User: An arginine on the target sits among the binder's acidic side chains in the starting model. How do replacements there and across the site fare?

The target is a tetratricopeptide repeat protein from an unclassified Janthinobacterium, possibly just one domain: MIPLATEKMSKMQEIGRQARAEIAAGNPDAAQALLEKAWQLIPLPRAQCHDSVSLARGALRLMAFSGKPSLALRWISELENLPVSDLDPGPDFLQGVTYYELCDLRRAYEHFQRSFTMSKGRCFVDEDPKYLAFYREHAAKGK

The starting minibinder has 91 residues: MRRRRRRRRTYEEKIEILLRFMKKFYRKFRDEFIKLIEQKKFEELIQMILGDFLLTENEESEEYKELKEILSEDDFLKDPKLKKELREFLQ

Here is the predicted structure of the unmutated complex.
């Protein structure tokens, strides 16, 4: 794995600040365009670049909570093609959030369940309590 | 201030940085963090840490900046004392 050069990492951090500001201003599409620019800093093949998973994972988090969660689907697709650790419960939790906010409750439950199992429920710590409440309600129904 | 550190950190300084980071930022996934270190999956560990912080306000914290510096140093994550320190931290 090859880490990004320090200059590229600094650009990526600046883009992150701008993307957060755009989301706070109610401009999630502008934030996504910024994240695509950050993505172009990752050299090909991206699976060999240290920061590809990190960026896609961070972008997924940012878009899942952006008010326009459909934008997160782009980053879910990228993570499917990257070497994400099978010990990392984060991506499944964030997919759960994404599908919950898109009202695809079946997929939301499936992803939350995988993340819950992986982390013994700790994936819900410090998150909006509505997600754990949703999970527990559906688990009690046998869903 | 770009004049942070030119000096190589001691192991004790590196472990202190890591433990402060874990105490402040990684409360919910500390077991997974320890598992990745024990299994020597250091690339996955770095990807997970950086992914959690890469687009958040926490990326500006001194703890995050210091952690990035020590994670670029290959010898720290491979030190056999690290496993013992992390077990004690979890107690």
């Amino acid at each position: 794995m090859i880490p990004l050069a320090t200059e590229k990492m600094s650009k990526m951090q600046e883009i992150g600040r701008q993307a957060r500001a755009e989301i706070a201003a109610g401009n999630p599409d502008a934030a996504q365009a910024l994240l695509e620019k950050a993505w172009q800093l990752i050299p090909l093949p991206r699976a060999q670049c240290h920061d590809s998973v990190s960026l896609a994972r961070g972008a997924l988090r940012l878009m899942a909570f952006s008010g326009k969660p459909s934008l997160a689907l782009r980053w879910i697709s990228e993570l499917e093609n990257l070497p994400v650790s099978d010990l990392d419960p984060g991506p499944d939790f964030l997919q759960g959030v994404t599908y919950y906010e898109l009202c695809d409750l079946r997929r939301a439950y499936e992803h939350f369940q995988r993340s819950f199992t992986m982390s013994k429920g700790r994936c819900f710590v410090d998150e909006d309590p509505k997600y754990l409440a949703f999970y527990r309600e559906h688990a009690a129904k046998g869903k | 201030m770009r004049r942070r550190r030119r000096r190589r950190r001691t192991y004790e300084e590196k472990i202190e940085i890591l433990l402060r980071f874990m105490k402040k930022f990684y409360r919910k996934f500390r077991d997974e963090f320890i598992k990745l270190i024990e299994q020597k999956k250091f690339e996955e560990l770095i990807q997970m840490i950086l992914g959690d912080f890469l687009l958040t306000e926490n990326e500006e914290s001194e703890e995050y900046k210091e952690l990035k510096e020590i994670l670029s140093e290959d010898d720290f994550l491979k030190d056999p004392k690290l496993k013992k320190e992390l077990r004690e931290f979890l107690q």

Expert: That arginine is the target's R122. Every structure and outcome here is a computed prediction, with no assay behind it. Each variant is built on, and compared with, the best design so far, the incumbent.

User: What about M to Y at position 48, with T to W at 56?

Expert: This variant is expected to be a much weaker binder. In the incumbent, M48 in helix 2 packs against the target's D88, and the backbone of loop residue T56 hydrogen-bonds to the target's R20. The variant cannot be placed reliably; either ring may be too bulky.

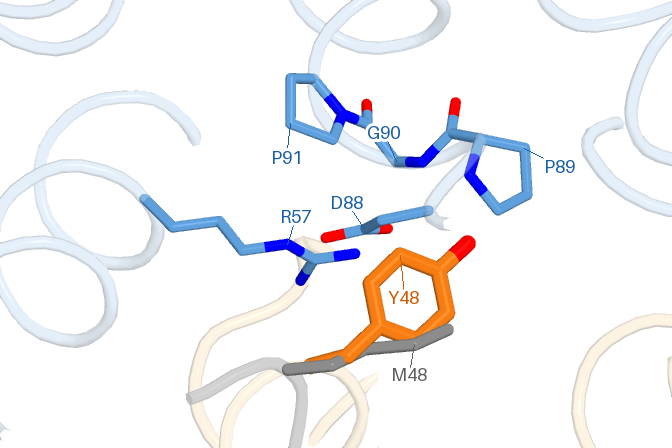
M48Y overlaid on the incumbent's pose near the target's D88 and P89, with the old side chain gray, the new orange and target residues blue. In every panel, a dashed line is a polar contact in that particular model; a bond that most other predictions lack is treated as absent in the text.

User: And G to T at 51, with D to W at 52?

Expert: Expect a much weaker binder. In helix 2, G51 grazes the target's S54, R57 and G58, while D52 forms a salt bridge with that arginine. Added bulk could crowd the helix, though the variant's placement is uncertain.

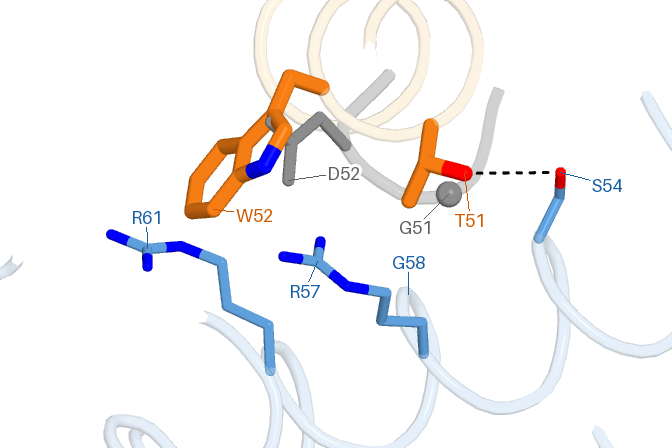
G51T and D52W beside the target's S54, R57 and G58.

User: What does D to N at 52 do alone?

Expert: It should be about as strong a binder, so the incumbent stays. The salt bridge to the target's R57 becomes a hydrogen bond, and the binder's L55 and E60 gain packing on the target's G16 and R17. The charge at 52 seems dispensable.

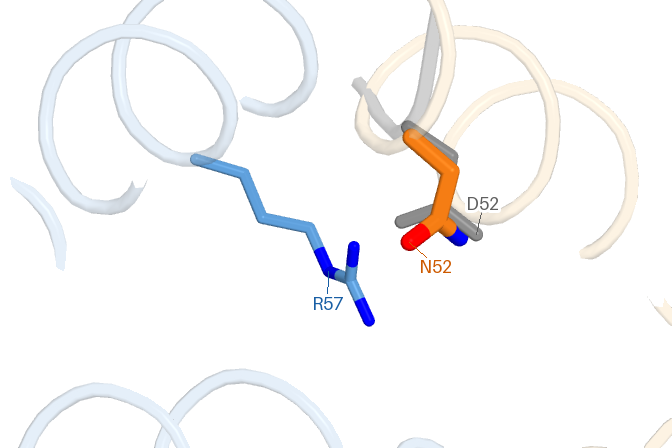
D52N with the target's R57.

User: E to R at 32?

Expert: A much weaker binder is expected. E32, in helix 1, rests on the target's P89 and pairs with its R122. No dependable pose emerges, but a long, positive side chain would plausibly crowd this spot and repel R122.

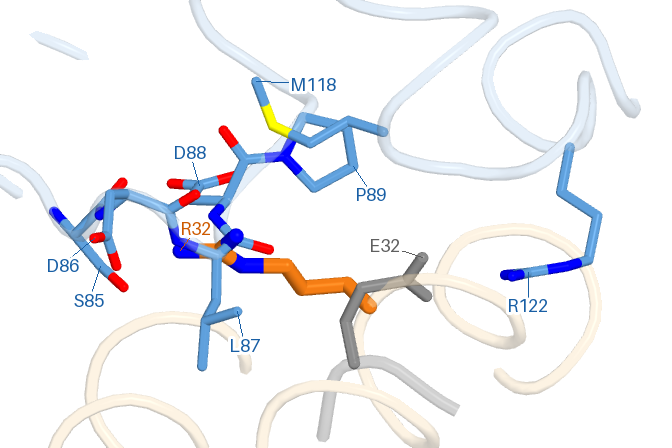
E32R overlaid on the incumbent's pose near the target's L87, P89 and R122.

User: How does Q to F at 47 fare?

Expert: The prediction is a weaker binder. Q47, in helix 2, packs on the target's V53, and its backbone hydrogen-bonds to the target's S54. A rigid ring may fit less well than a flexible amide, though its position is unresolved.

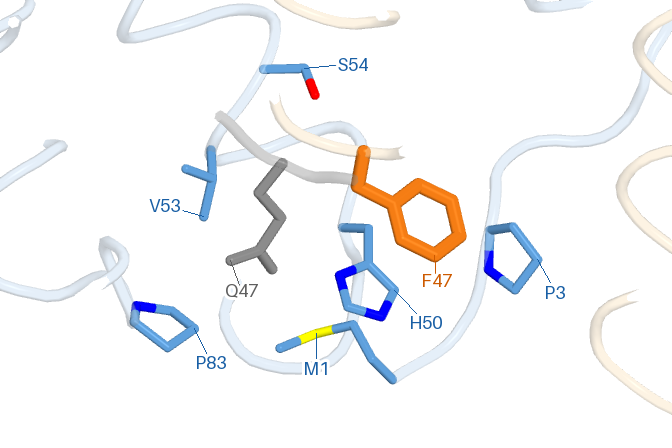
Q47F near the target's H50, V53 and S54.

User: In the loop, L to V at 54 and L to K at 55?

Expert: Together they are expected to make a weaker binder. The binder's L54 lies against the target's M12 and L55, and its own L55 against the target's L35, L55, G58 and A59. Shortening one leucine or charging the other could spoil this nonpolar fit, but there is no trustworthy pose to check.

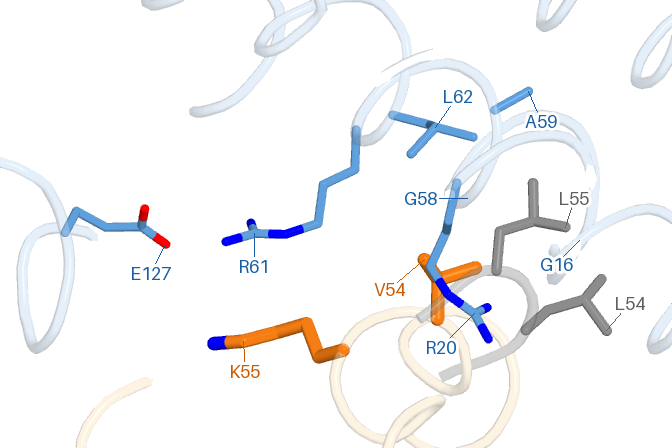
L54V and L55K overlaid on the incumbent's pose near the target's G58, A59 and L62.

User: What about K to E at 28?

Expert: That is expected to be a much weaker binder. K28, in helix 1, forms a salt bridge with the target's E127, and both packs on and hydrogen-bonds to the target's V125. The variant's pose is uncertain, but reversing the charge probably turns attraction to E127 into repulsion.

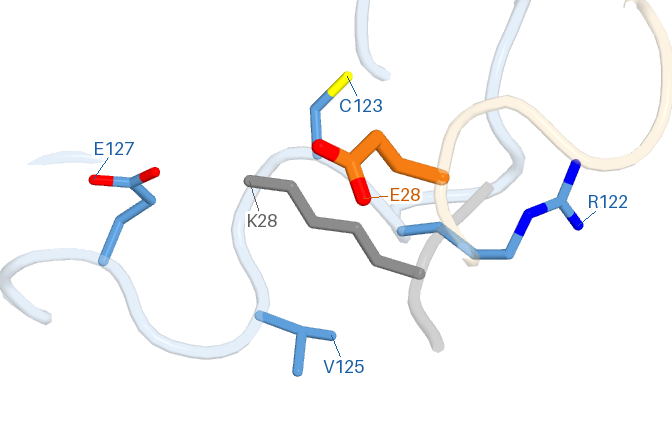
K28E beside the target's V125 and E127.

User: F to L at 29, with E to K at 59?

Expert: A weaker binder is the forecast. F29 in helix 1 covers the target's P89 and C123, and loop residue E59 touches the target's Q13. Without a reliable pose, the cause could be the lost ring or a new positive charge near the target's arginines.

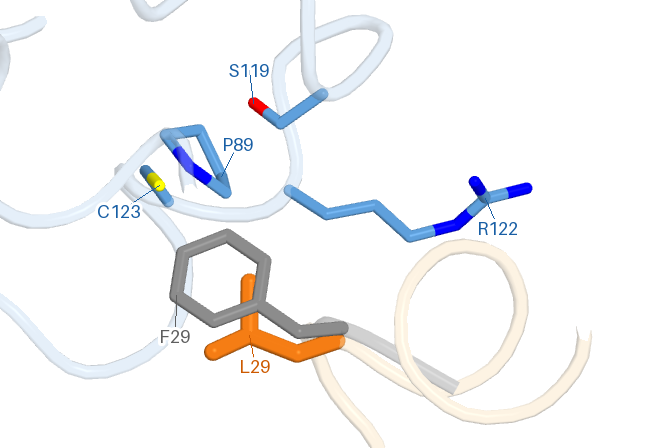
F29L near the target's P89 and C123.

User: D to G at 31, with L to I at 36?

Expert: This pair is expected to give a weaker binder. D31 forms a salt bridge with the target's R122, and L36 packs on the target's L87. Glycine removes the charge, and both replacements tend to favor helix less, but no convincing pose shows what matters.

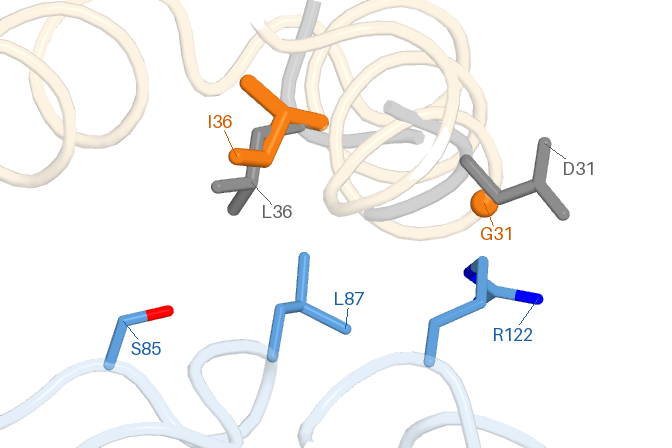
D31G and L36I with the target's L87 and R122.

User: E to S at 32, with D to I at 52?

Expert: The variant is expected to be a stronger binder and becomes the incumbent. S32 gives up glutamate's contacts with the target's P89 and R122, and hydrogen-bonds to the target's L87 backbone instead. I52 only brushes the target's R57, while the binder's R30 and D31 gain packing on the target's R122 and K120, respectively. A short polar group may suit position 32, but the credit cannot be divided.

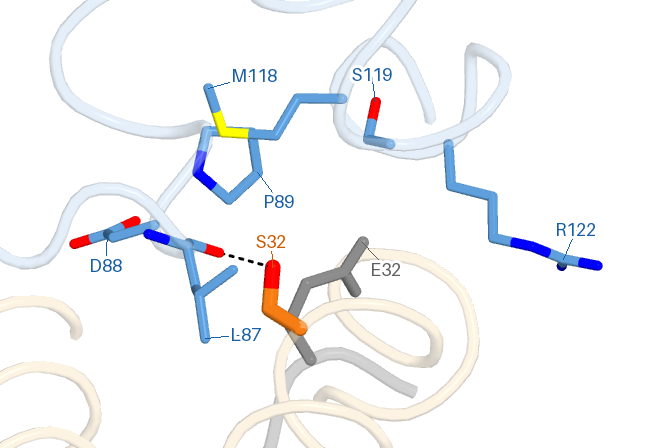
E32S near the target's L87, P89 and R122.

User: S to M at 32, with E to W at 44?

Expert: Here a much weaker binder is expected. Methionine cannot keep serine's hydrogen bond to the target's L87, and tryptophan replaces a helix 2 glutamate that hydrogen-bonds to the target's S85. Either loss could matter, and the new arrangement is unclear.

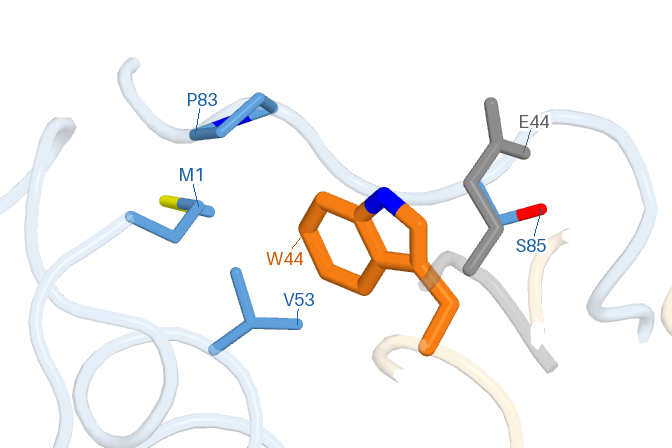
E44W near the target's P83 and S85.

User: F to M at 29, with M to W at 48?

Expert: It should be a much weaker binder. The incumbent's F29 and M48 rest on the target's neighboring P89 and D88. Losing one ring or adding another might disrupt that fit, although the variant has no settled pose.

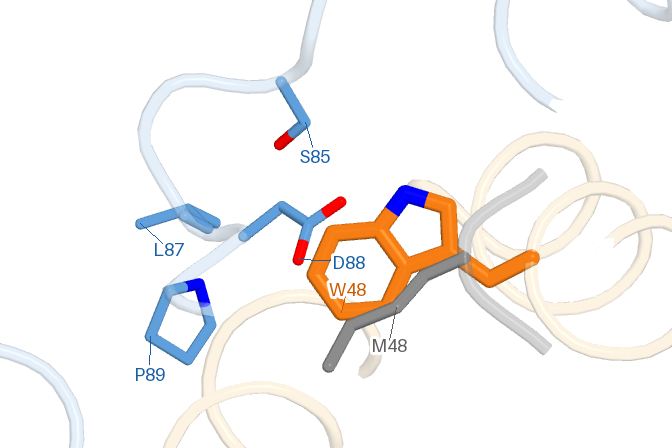
M48W beside the target's D88 and P89.

User: E to D at 44, with M to V at 48?

Expert: The expectation is a weaker binder. D44 still hydrogen-bonds to the target's S85, and V48 still touches its D88, but the binder's F29 loses its packing on the target's P89. The shorter side chains may subtly shift how the binder sits.

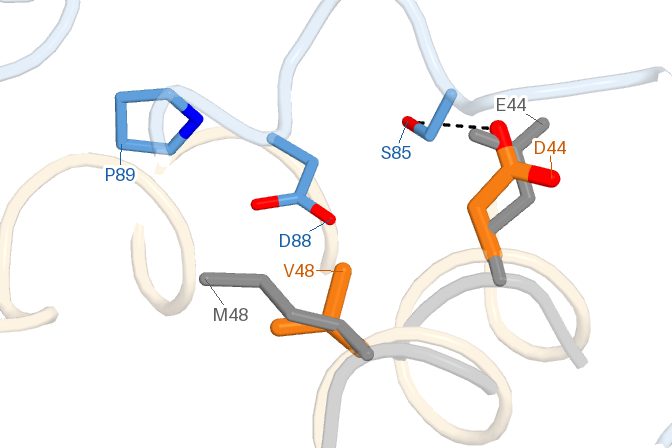
E44D and M48V with the target's S85, D88 and P89.

User: L to M at 54?

Expert: This is expected to be a stronger binder, and it takes over as incumbent. M54 packs on the target's M12, S54 and L55, just as leucine does, while the binder's E59 loses a salt bridge to the target's R20. Methionine's flexibility may improve the fit, but the contacts alone do not explain the gain.

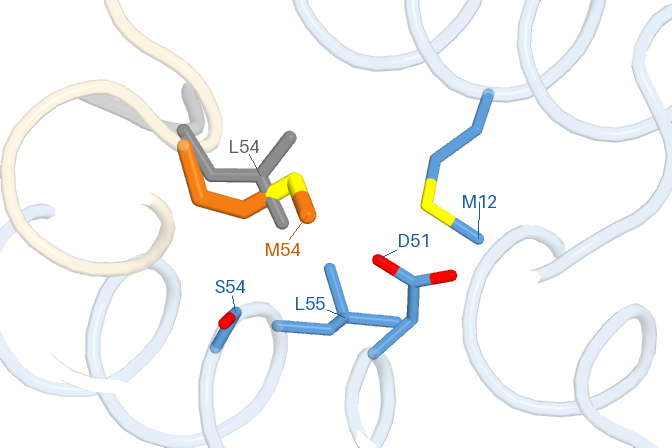
L54M against the target's M12, S54 and L55.

User: K to N at 41, with E to Q at 57?

Expert: A much weaker binder is predicted. Both are loop residues: K41 skims the target's D86 and L87, and E57 its R20. The variant's pose is doubtful, and such light contacts explain little, though each replacement removes a charge near an opposite one.

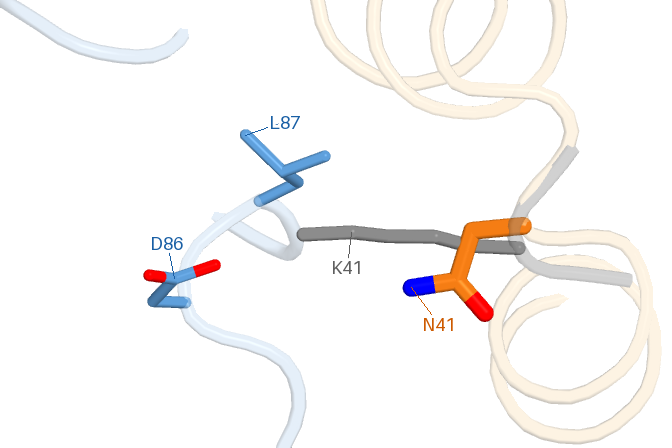
K41N overlaid on the incumbent's pose near the target's D86 and L87.

User: M to R at 48?

Expert: It is expected to be a much weaker binder. M48 packs on the target's D88, which might seem to invite a salt bridge, yet arginine yields no credible pose. The spot may need methionine's particular shape and neutrality.

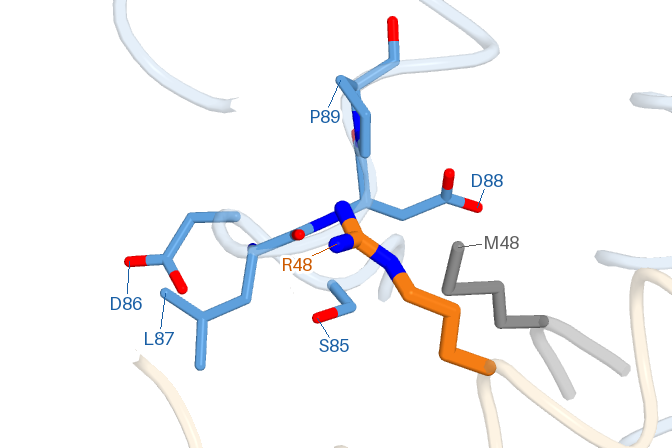
M48R overlaid on the incumbent's pose near the target's D88 and P89.

User: S to N at 72, in helix 3?

Expert: Expect a much stronger binder, which becomes the incumbent. S72 has no consistent target contact, and N72 only grazes the target's M1 and P3. The binder's L71 and L55 gain packing on the target's H50 and G16, while its Q47 and G51 lose backbone hydrogen bonds to the target's S54. The benefit may be indirect, through how helix 3 sits.

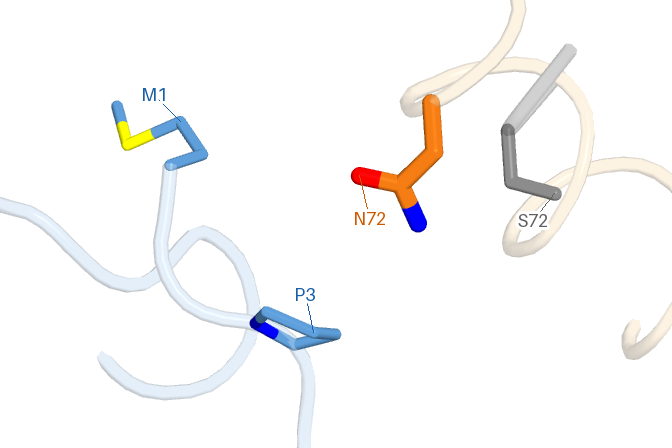
S72N near the target's M1 and P3.

User: E to P at 57, with K to S at 68?

Expert: The pair is expected to make a much weaker binder. K68, in helix 3, packs on the target's M9 and forms a salt bridge with its D51; serine scarcely reaches either. P57, like glutamate, just skirts the target's R20, and the binder's E60 loses its salt bridge to the target's R17. Either replacement could be responsible.

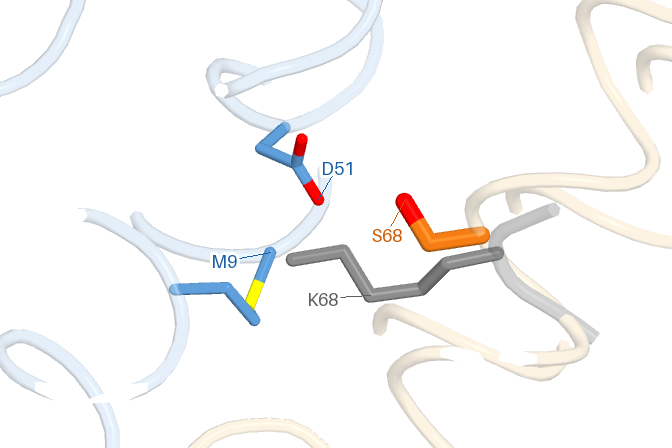
K68S with the target's M9 and D51.

User: E to L at 57?

Expert: Again, a much weaker binder is expected. The binder's L57 and L55 gain backbone hydrogen bonds to the target's R20, but its E60 loses a salt bridge to that arginine, and its E59 a hydrogen bond to the target's Q13. Every variant replacing E57 fares poorly, suggesting that its charge helps hold the loop against this basic patch.

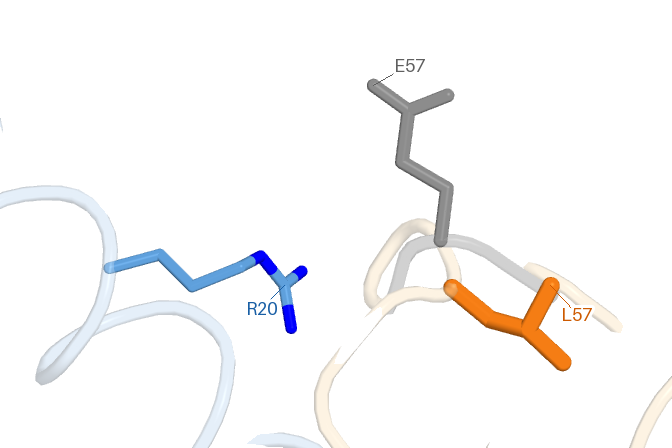
L57 replacing E57 beside the target's R20.

User: Which design comes out best, and what does this target want?

Expert: The best carries E32S, D52I, L54M and S72N, and is expected to be a much stronger binder than the start, with a confidently modelled interface.

Its sequence is: MRRRRRRRRTYEEKIEILLRFMKKFYRKFRDSFIKLIEQKKFEELIQMILGIFMLTENEESEEYKELKEILNEDDFLKDPKLKKELREFLQ

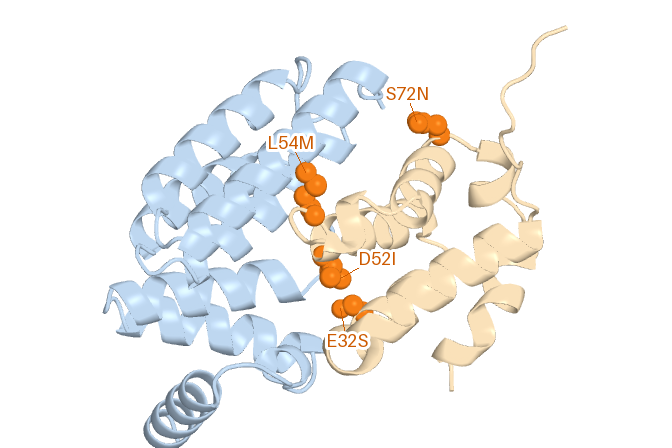
The final complex, with the target pale blue, the binder pale orange and side chains that differ from the start as orange spheres.

Along helix 1, the predictions favor lysine at 28 facing the target's E127 and, on evidence from paired replacements, phenylalanine at 29 over its P89, aspartate at 31 beside its R122 and small, polar serine at 32. In helix 2, they favor glutamate at 44 by the target's S85, glutamine at 47 by its H50 and S54, and methionine at 48 on its D88. Position 52 needs no charge.

In the loop, they favor nonpolar methionine at 54 and leucine at 55 on the target's M12, L35 and L55, with glutamates at 57 and 60 near its R17 and R20. Helix 3 does best with asparagine at 72 and probably lysine at 68 facing the target's D51.

They argue against reversing the charge at 28, arginine at 32 or 48, a ring at 47 or probably 48, and losing the acid at 57.